Fitting a Nanobody to a Bacterial Glutaredoxin

A tryptophan on a helix was the landmark of this site on a glutaredoxin from unclassified Actinomycetota. Leucine, arginine and a second tryptophan lay near it, with β-strands and loops alongside.

Target sequence, possibly one domain of the protein: MSSILFVTRAGCMLCAEARPLVETEAARRGHAFEVADIDRLDWQARWGDRVPVVLRDGVEVLSGRFTRRLIRRALR

Starting nanobody: EVQLVESGGGLVQAGGSLRLSCAASGRTSSSYIVGWFRQAPGKERTFVARILLMVDLTYYADSVKGRFTISRDNAKNTVYLQMNSLKPEDTAIYYCAATPVSSTSEDDYYWGQGTQVTVSS

A model of the two together, with the target as the first chain:
Amino acid sequence: MSSILFVTRAGCMLCAEARPLVETEAARRGHAFEVADIDRLDWQARWGDRVPVVLRDGVEVLSGRFTRRLIRRALR
Amino acid sequence: EVQLVESGGGLVQAGGSLRLSCAASGRTSSSYIVGWFRQAPGKERTFVARILLMVDLTYYADSVKGRFTISRDNAKNTVYLQMNSLKPEDTAIYYCAATPVSSTSEDDYYWGQGTQVTVSS
Repeated sequence: MSSILFVTRAGCMLCAEARPLVETEAARRGHAFEVADIDRLDWQARWGDRVPVVLRDGVEVLSGRFTRRLIRRALR
Repeated sequence: EVQLVESGGGLVQAGGSLRLSCAASGRTSSSYIVGWFRQAPGKERTFVARILLMVDLTYYADSVKGRFTISRDNAKNTVYLQMNSLKPEDTAIYYCAATPVSSTSEDDYYWGQGTQVTVSS
């Protein structure tokens, strides 16, 4: 069981497309899943140009554009 | 529910150092942001520093950058505020606060009871 953090922002089309895929795979694997909005948290400098970002237990495992295959590999 | 207990406050001379601790207990099933705030007599509570526990990502108020460091000890569920080069204007009650990373409201903060820091000249 791991903790998955999906880092997003409003108006991000890639984020909207990726979020349900990451959330579904996290649930299938029994991982916790949470969403962080970088604009609410004022962390635009860290992640602003790179969303969506997926962290697993604090380690960045996916960013930008990624496929279902990459999601499954990262969350196994 | 998360419960927070601050410790480490006290009286210190200007230029000195102090380390505050914030011990967390209770149920925590999500990633948390932990922060320090302070309230000087007669003034509103203001932000000092925060850390996103999942990645140790920190953020500081300009007034404390370079002098204060927020950190954590995973083994003890404890967050620290190391305060160096203390000035009389740092005198305040220091509060630890925590909120889930997914929170969208300021009402979702859990607050400690505070610890007094007094910096004499």

All structures and binding effects here came from computation rather than measurement. Numbering is sequential along each chain, not by an antibody scheme.

At the start, the binder's CDR2 loop laid L52 on target W43, L57 on target W43, R46 and W47, M54 on target L5, L55 and G58, and V55 on target G58. Binder I33 and R50 met target L41, while CDR3 reached target L5, E34 and R40. Every replacement was made in the binder and compared with the baseline, the best design up to that point.

Step 1. S102I was predicted to weaken binding. The CDR3 serine had only grazed target E34 and V35, and the variant could not be placed reliably. A bulkier, branched side chain may have fitted poorly against this strand, though the uncertain structure left that open.

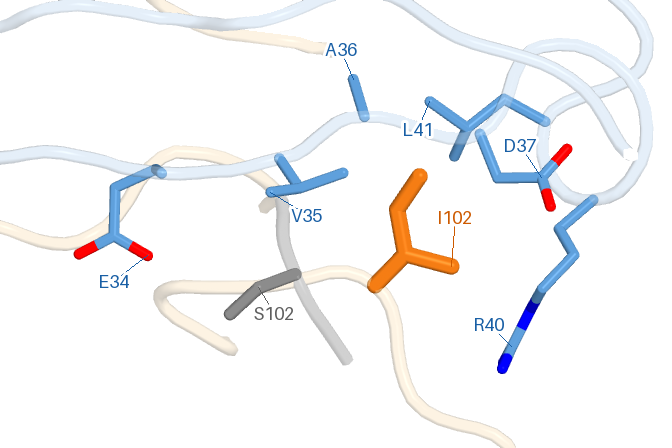
S102I near target E34, V35 and R40, with the old side chain gray, the new one orange and target residues blue. In every panel, a dashed line is a polar contact in that particular model; some don't hold up in repeat predictions, and the text doesn't count them.

Step 2. L57V/T104S left predicted affinity about level. The shorter valine kept target W43 and W47 but no longer reached R46, and position 104 still only brushed target R40. Binder M54 traded target L55 for target D57. Retaining the tryptophan contacts may have sufficed here.

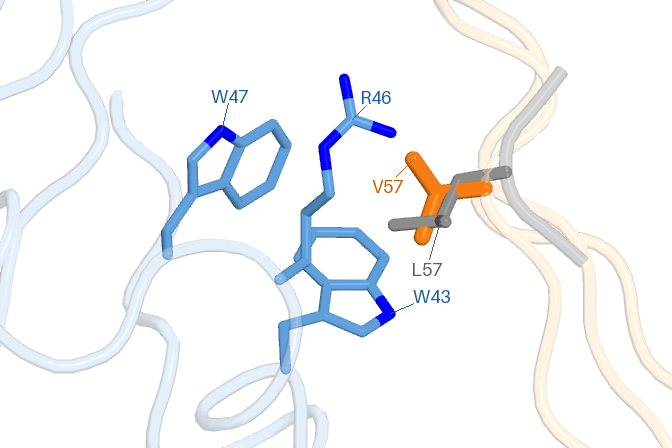
L57V with target W43, R46 and W47.

Step 3. With S30D/S103A, predicted binding hardly changed. Neither residue at CDR1 position 30 had a lasting contact. Position 103 lost its backbone hydrogen bond to target R40, and binder V101 left target L5 and E34. A new hydrogen bond from binder S102 to E34 perhaps compensated.

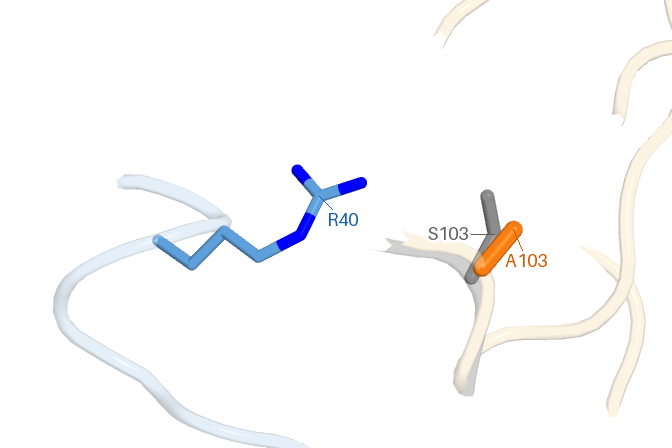
S103A beside target R40.

Step 4. S31L was predicted to destabilize the complex. This CDR1 serine had lain just within reach of target E34, and the leucine variant gave no trustworthy pose. A larger hydrocarbon group might have been awkward beside a carboxylate, but that remained conjecture.

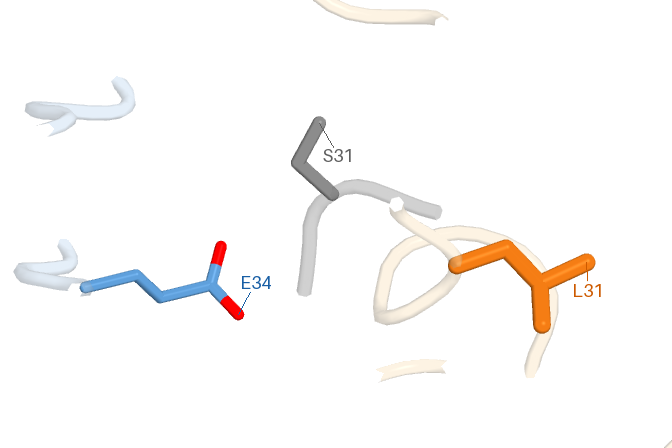
S31L near target E34, with the variant laid onto the earlier design's pose.

Step 5. L52Y made little difference to predicted affinity. Tyrosine kept leucine's contact with target W43, and added packing on target L41 and a hydrogen bond to its backbone. However, binder I33 and R50 lost their hold on L41. Binder V55 moved from target G58 to the tryptophans, and binder Y59 bonded to the backbone of target D42. The exchanges apparently balanced.

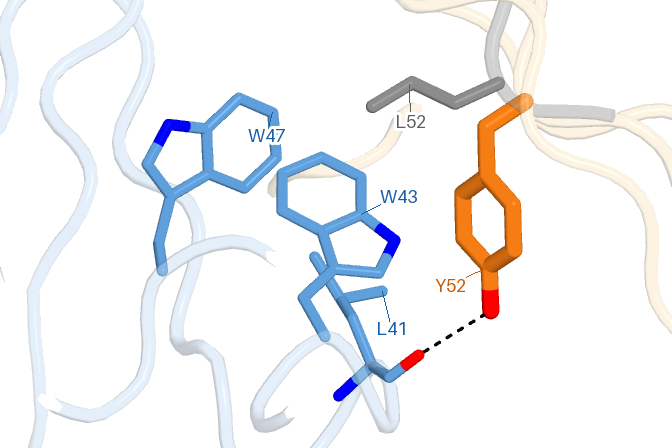
L52Y among target L41, W43 and W47.

Step 6. V55I was predicted to bind more tightly and became the baseline. Valine had rested only on target G58, whereas isoleucine also reached target W47 and L55. Its extra carbon probably filled space between these nonpolar side chains and shielded them from water.

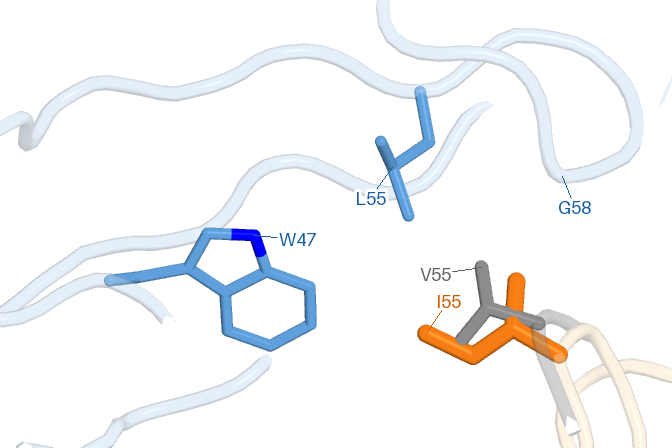
V55I with target W47, L55 and G58.

Step 7. V101E had almost no effect on predicted binding. In this baseline, the CDR3 valine lay against target A36, its backbone hydrogen-bonded to target R40. Glutamate only skimmed target E34 and V35. New packing of binder R50, L52 and M54 on target L41, L5 and S3, respectively, may have offset the loss.

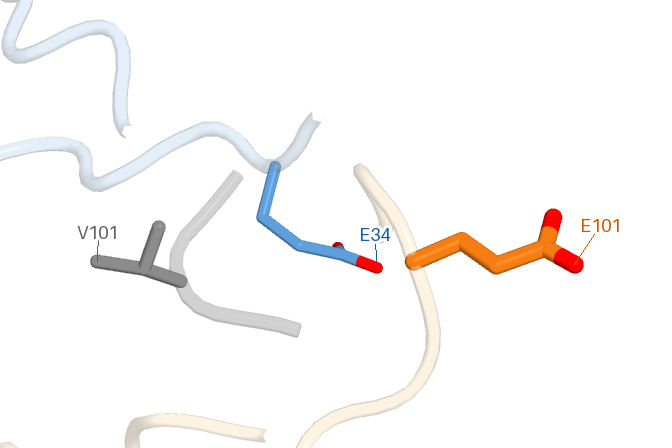
V101E near target E34, with the old binder laid onto the new pose.

Step 8. Predicted affinity rose sharply with Y59S, which joined V55I in the baseline. The CDR2 tyrosine had leaned on target D42 and W43; serine instead hydrogen-bonded to the backbone of target L41. Binder R50 gave up a salt bridge with target D42 and packed on L41, while binder S102 settled against target V35. Removing the ring plausibly let the surfaces seat more closely.

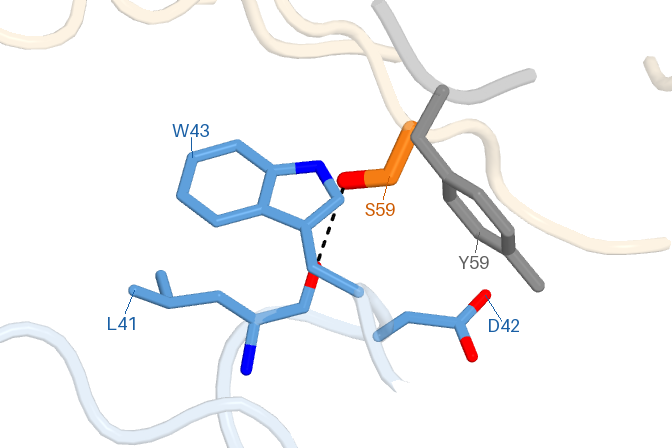
Y59S beside target L41, D42 and W43.

Step 9. L57Y was predicted to bind much more weakly. Tyrosine kept target W43 and R46 but lost W47. Binder T58 lost its backbone hydrogen bond to W43, and binder R50 and S31 left target L41 and E34, although binder V101 gained target L5. The rigid ring probably fitted less well than leucine and displaced its neighbors.

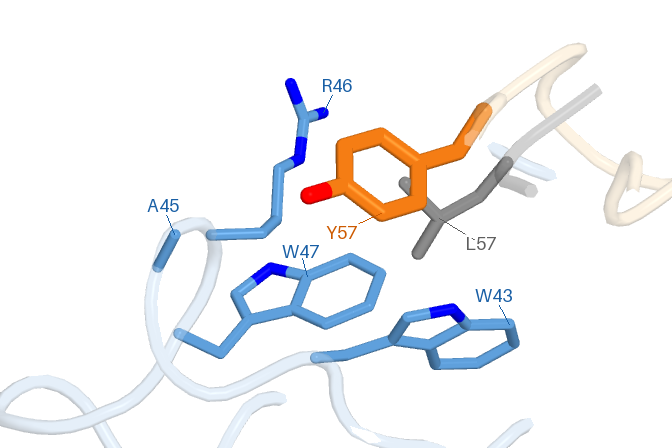
L57Y with target W43, R46 and W47.

Step 10. Predicted affinity fell steeply with I55T/L57I. Threonine retained target G58 but not W47, while isoleucine touched the same residues leucine had. Binder R50 stopped packing on target L41 and W43, and the bond from binder T58 to W43 disappeared. This step alone could not apportion the blame.

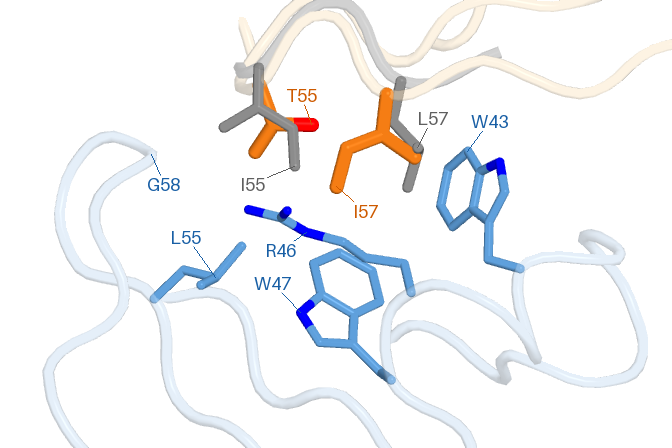
I55T/L57I with target W43, R46, W47, L55 and G58.

Step 11. T58L/S59D was predicted to destabilize the complex greatly. The backbone hydrogen bond at position 58 switched from target W43 to R46. Aspartate bonded to W43 and formed a salt bridge with R46, but serine's bond to the backbone of target L41 was gone. Binder I33 and R50 also left W43, and binder T104 left target R40. The new charge pair evidently did not repay these losses, whichever replacement caused them.

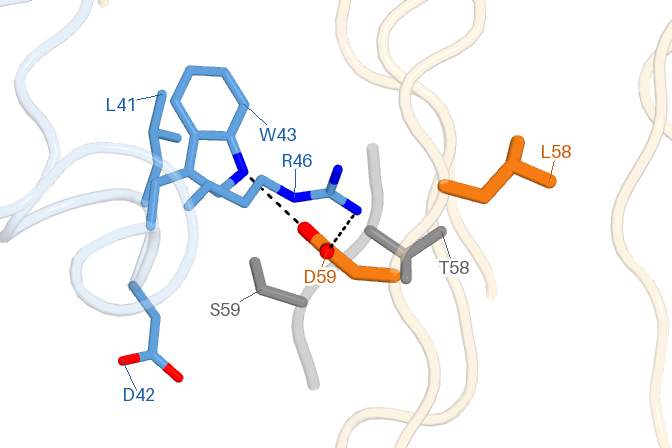
T58L/S59D with target L41, D42, W43 and R46.

Step 12. I55T alone was predicted to weaken binding severely. Isoleucine had packed on target W47 and G58, whereas threonine scarcely reached target L55 and G58. Binder V101 also lost target E34. A shorter side chain bearing a hydroxyl seemed ill suited to this nonpolar patch.

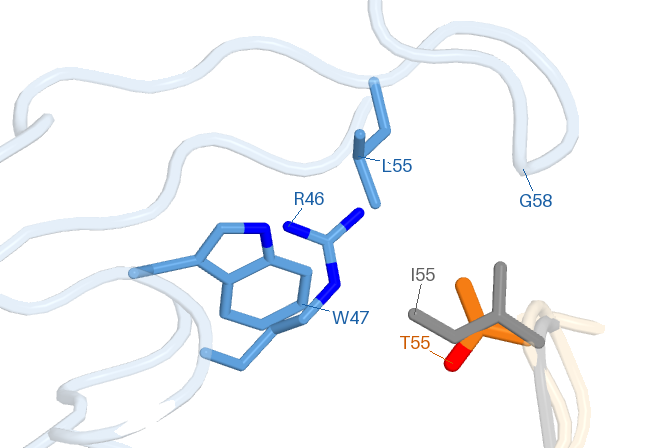
I55T near target W47, L55 and G58.

Step 13. S102T brought a large fall in predicted affinity. Serine now hydrogen-bonded to target E34 and packed on V35; with threonine, no dependable pose emerged. Threonine keeps the hydroxyl but, like isoleucine in step 1, branches next to the backbone. The results hinted at limited room, without a structure to confirm it.

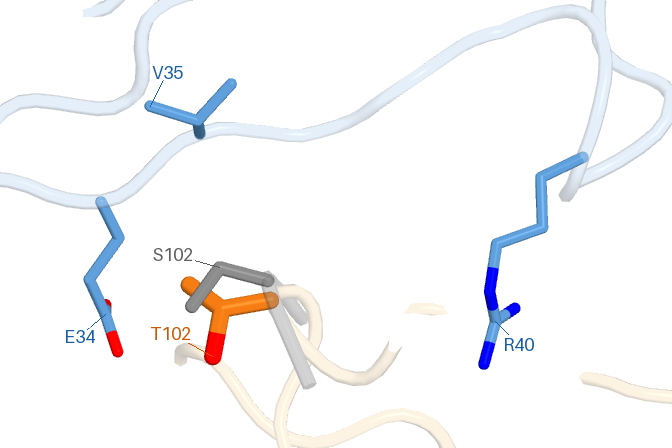
S102T near target E34, V35 and R40.

Step 14. P100G/S102N was predicted to bind far more weakly. Glycine lost proline's slight touch on target E34. Asparagine preserved serine's contacts and added a hydrogen bond to the backbone of target V35, so the contacts did not explain the drop. Glycine may have loosened CDR3, or asparagine may have been too large.

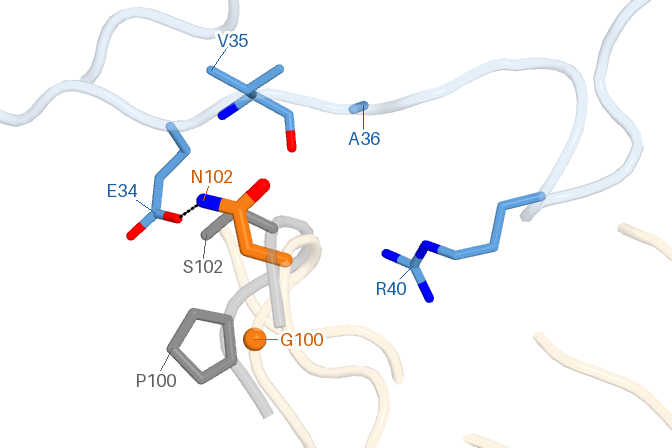
P100G/S102N with target E34, V35, A36 and R40.

Step 15. L57I by itself was predicted to weaken binding greatly. Both isomers packed on target W43, R46 and W47, and the only loss was binder R50's packing on W43. That explained little. Leucine's shape perhaps suited this baseline especially well, but branching near the backbone was not a general explanation, since valine had been tolerated in the earlier setting of step 2.

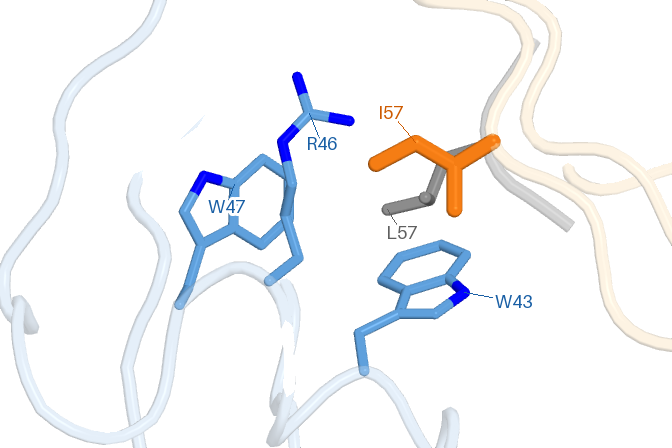
L57I against target W43, R46 and W47.

Step 16. The reversion I55V sent predicted affinity down sharply. Valine kept target G58 but lost W47, and binder R50 and S102 stopped packing on target L41 and V35. Valine is nonpolar yet failed as threonine had, suggesting that reach toward W47 was what mattered.

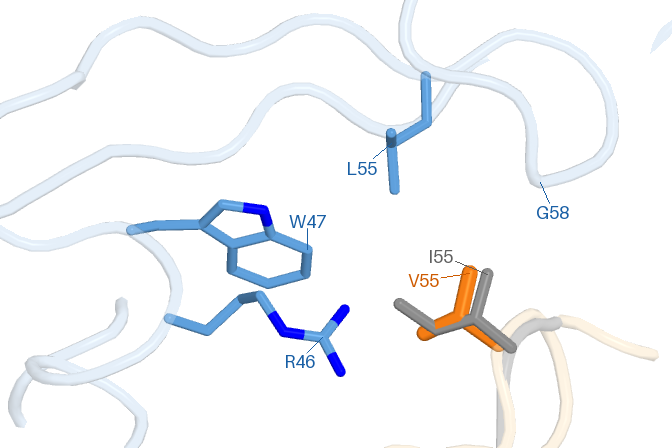
I55V near target W47, L55 and G58.

Step 17. S103K/T104E was predicted to strengthen binding, and both replacements were kept. Lysine preserved serine's backbone hydrogen bond to target R40, and glutamate added a salt bridge to the packing threonine had made there. Binder M54 gained target S3, and the backbone of binder S102 bonded to target E34, while binder I33 and V101 left target W43 and E34. Charge pairing with R40 was a plausible cause, but neither replacement was tested alone.

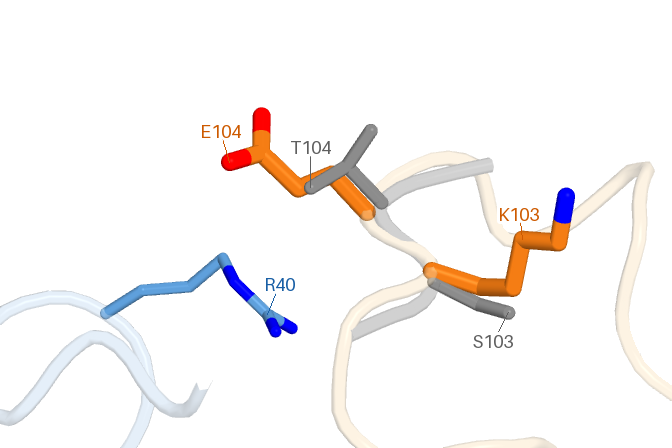
S103K/T104E beside target R40.

The best design carried V55I/Y59S/S103K/T104E. It was predicted to bind far more tightly than the starting nanobody, with a confidently modelled interface.

Final sequence: EVQLVESGGGLVQAGGSLRLSCAASGRTSSSYIVGWFRQAPGKERTFVARILLMIDLTSYADSVKGRFTISRDNAKNTVYLQMNSLKPEDTAIYYCAATPVSKESEDDYYWGQGTQVTVSS

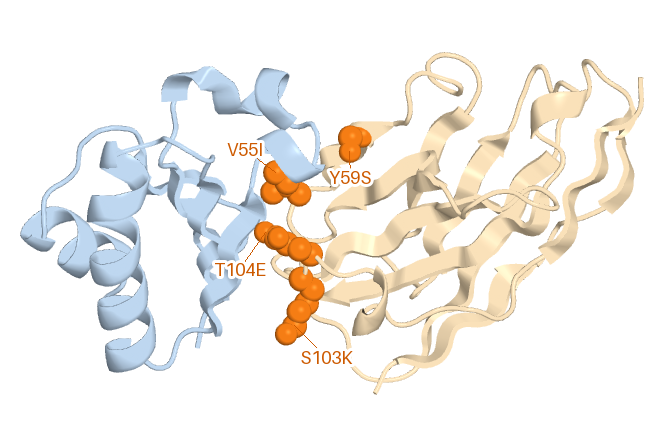
The final complex, with the target pale blue, the binder pale orange and the side chains that differ from the start as orange spheres.

The predictions favored a closely fitted, nonpolar CDR2 over target W43, W47, L55 and G58. That meant isoleucine at binder position 55, long enough to reach W47, and leucine at 57, spanning both tryptophans and target R46. Binder M54 covered the adjoining strands, and position 52 accepted leucine or tyrosine against W43. At position 59, a small serine bonding to the backbone of target L41 was preferred, alongside the contacts of binder R50 with L41 and W43 and the backbone bond of binder T58 to W43.

In CDR3, the predictions favored serine at 102 against target E34 and V35, and the K103/E104 pair at target R40, with the acidic side chain meeting the arginine. They disfavored valine or threonine at 55, tyrosine or isoleucine at 57, leucine at 31, isoleucine or threonine at 102, and the pairs T58L/S59D and P100G/S102N. An added hydrogen bond or salt bridge was no guarantee of tighter predicted binding.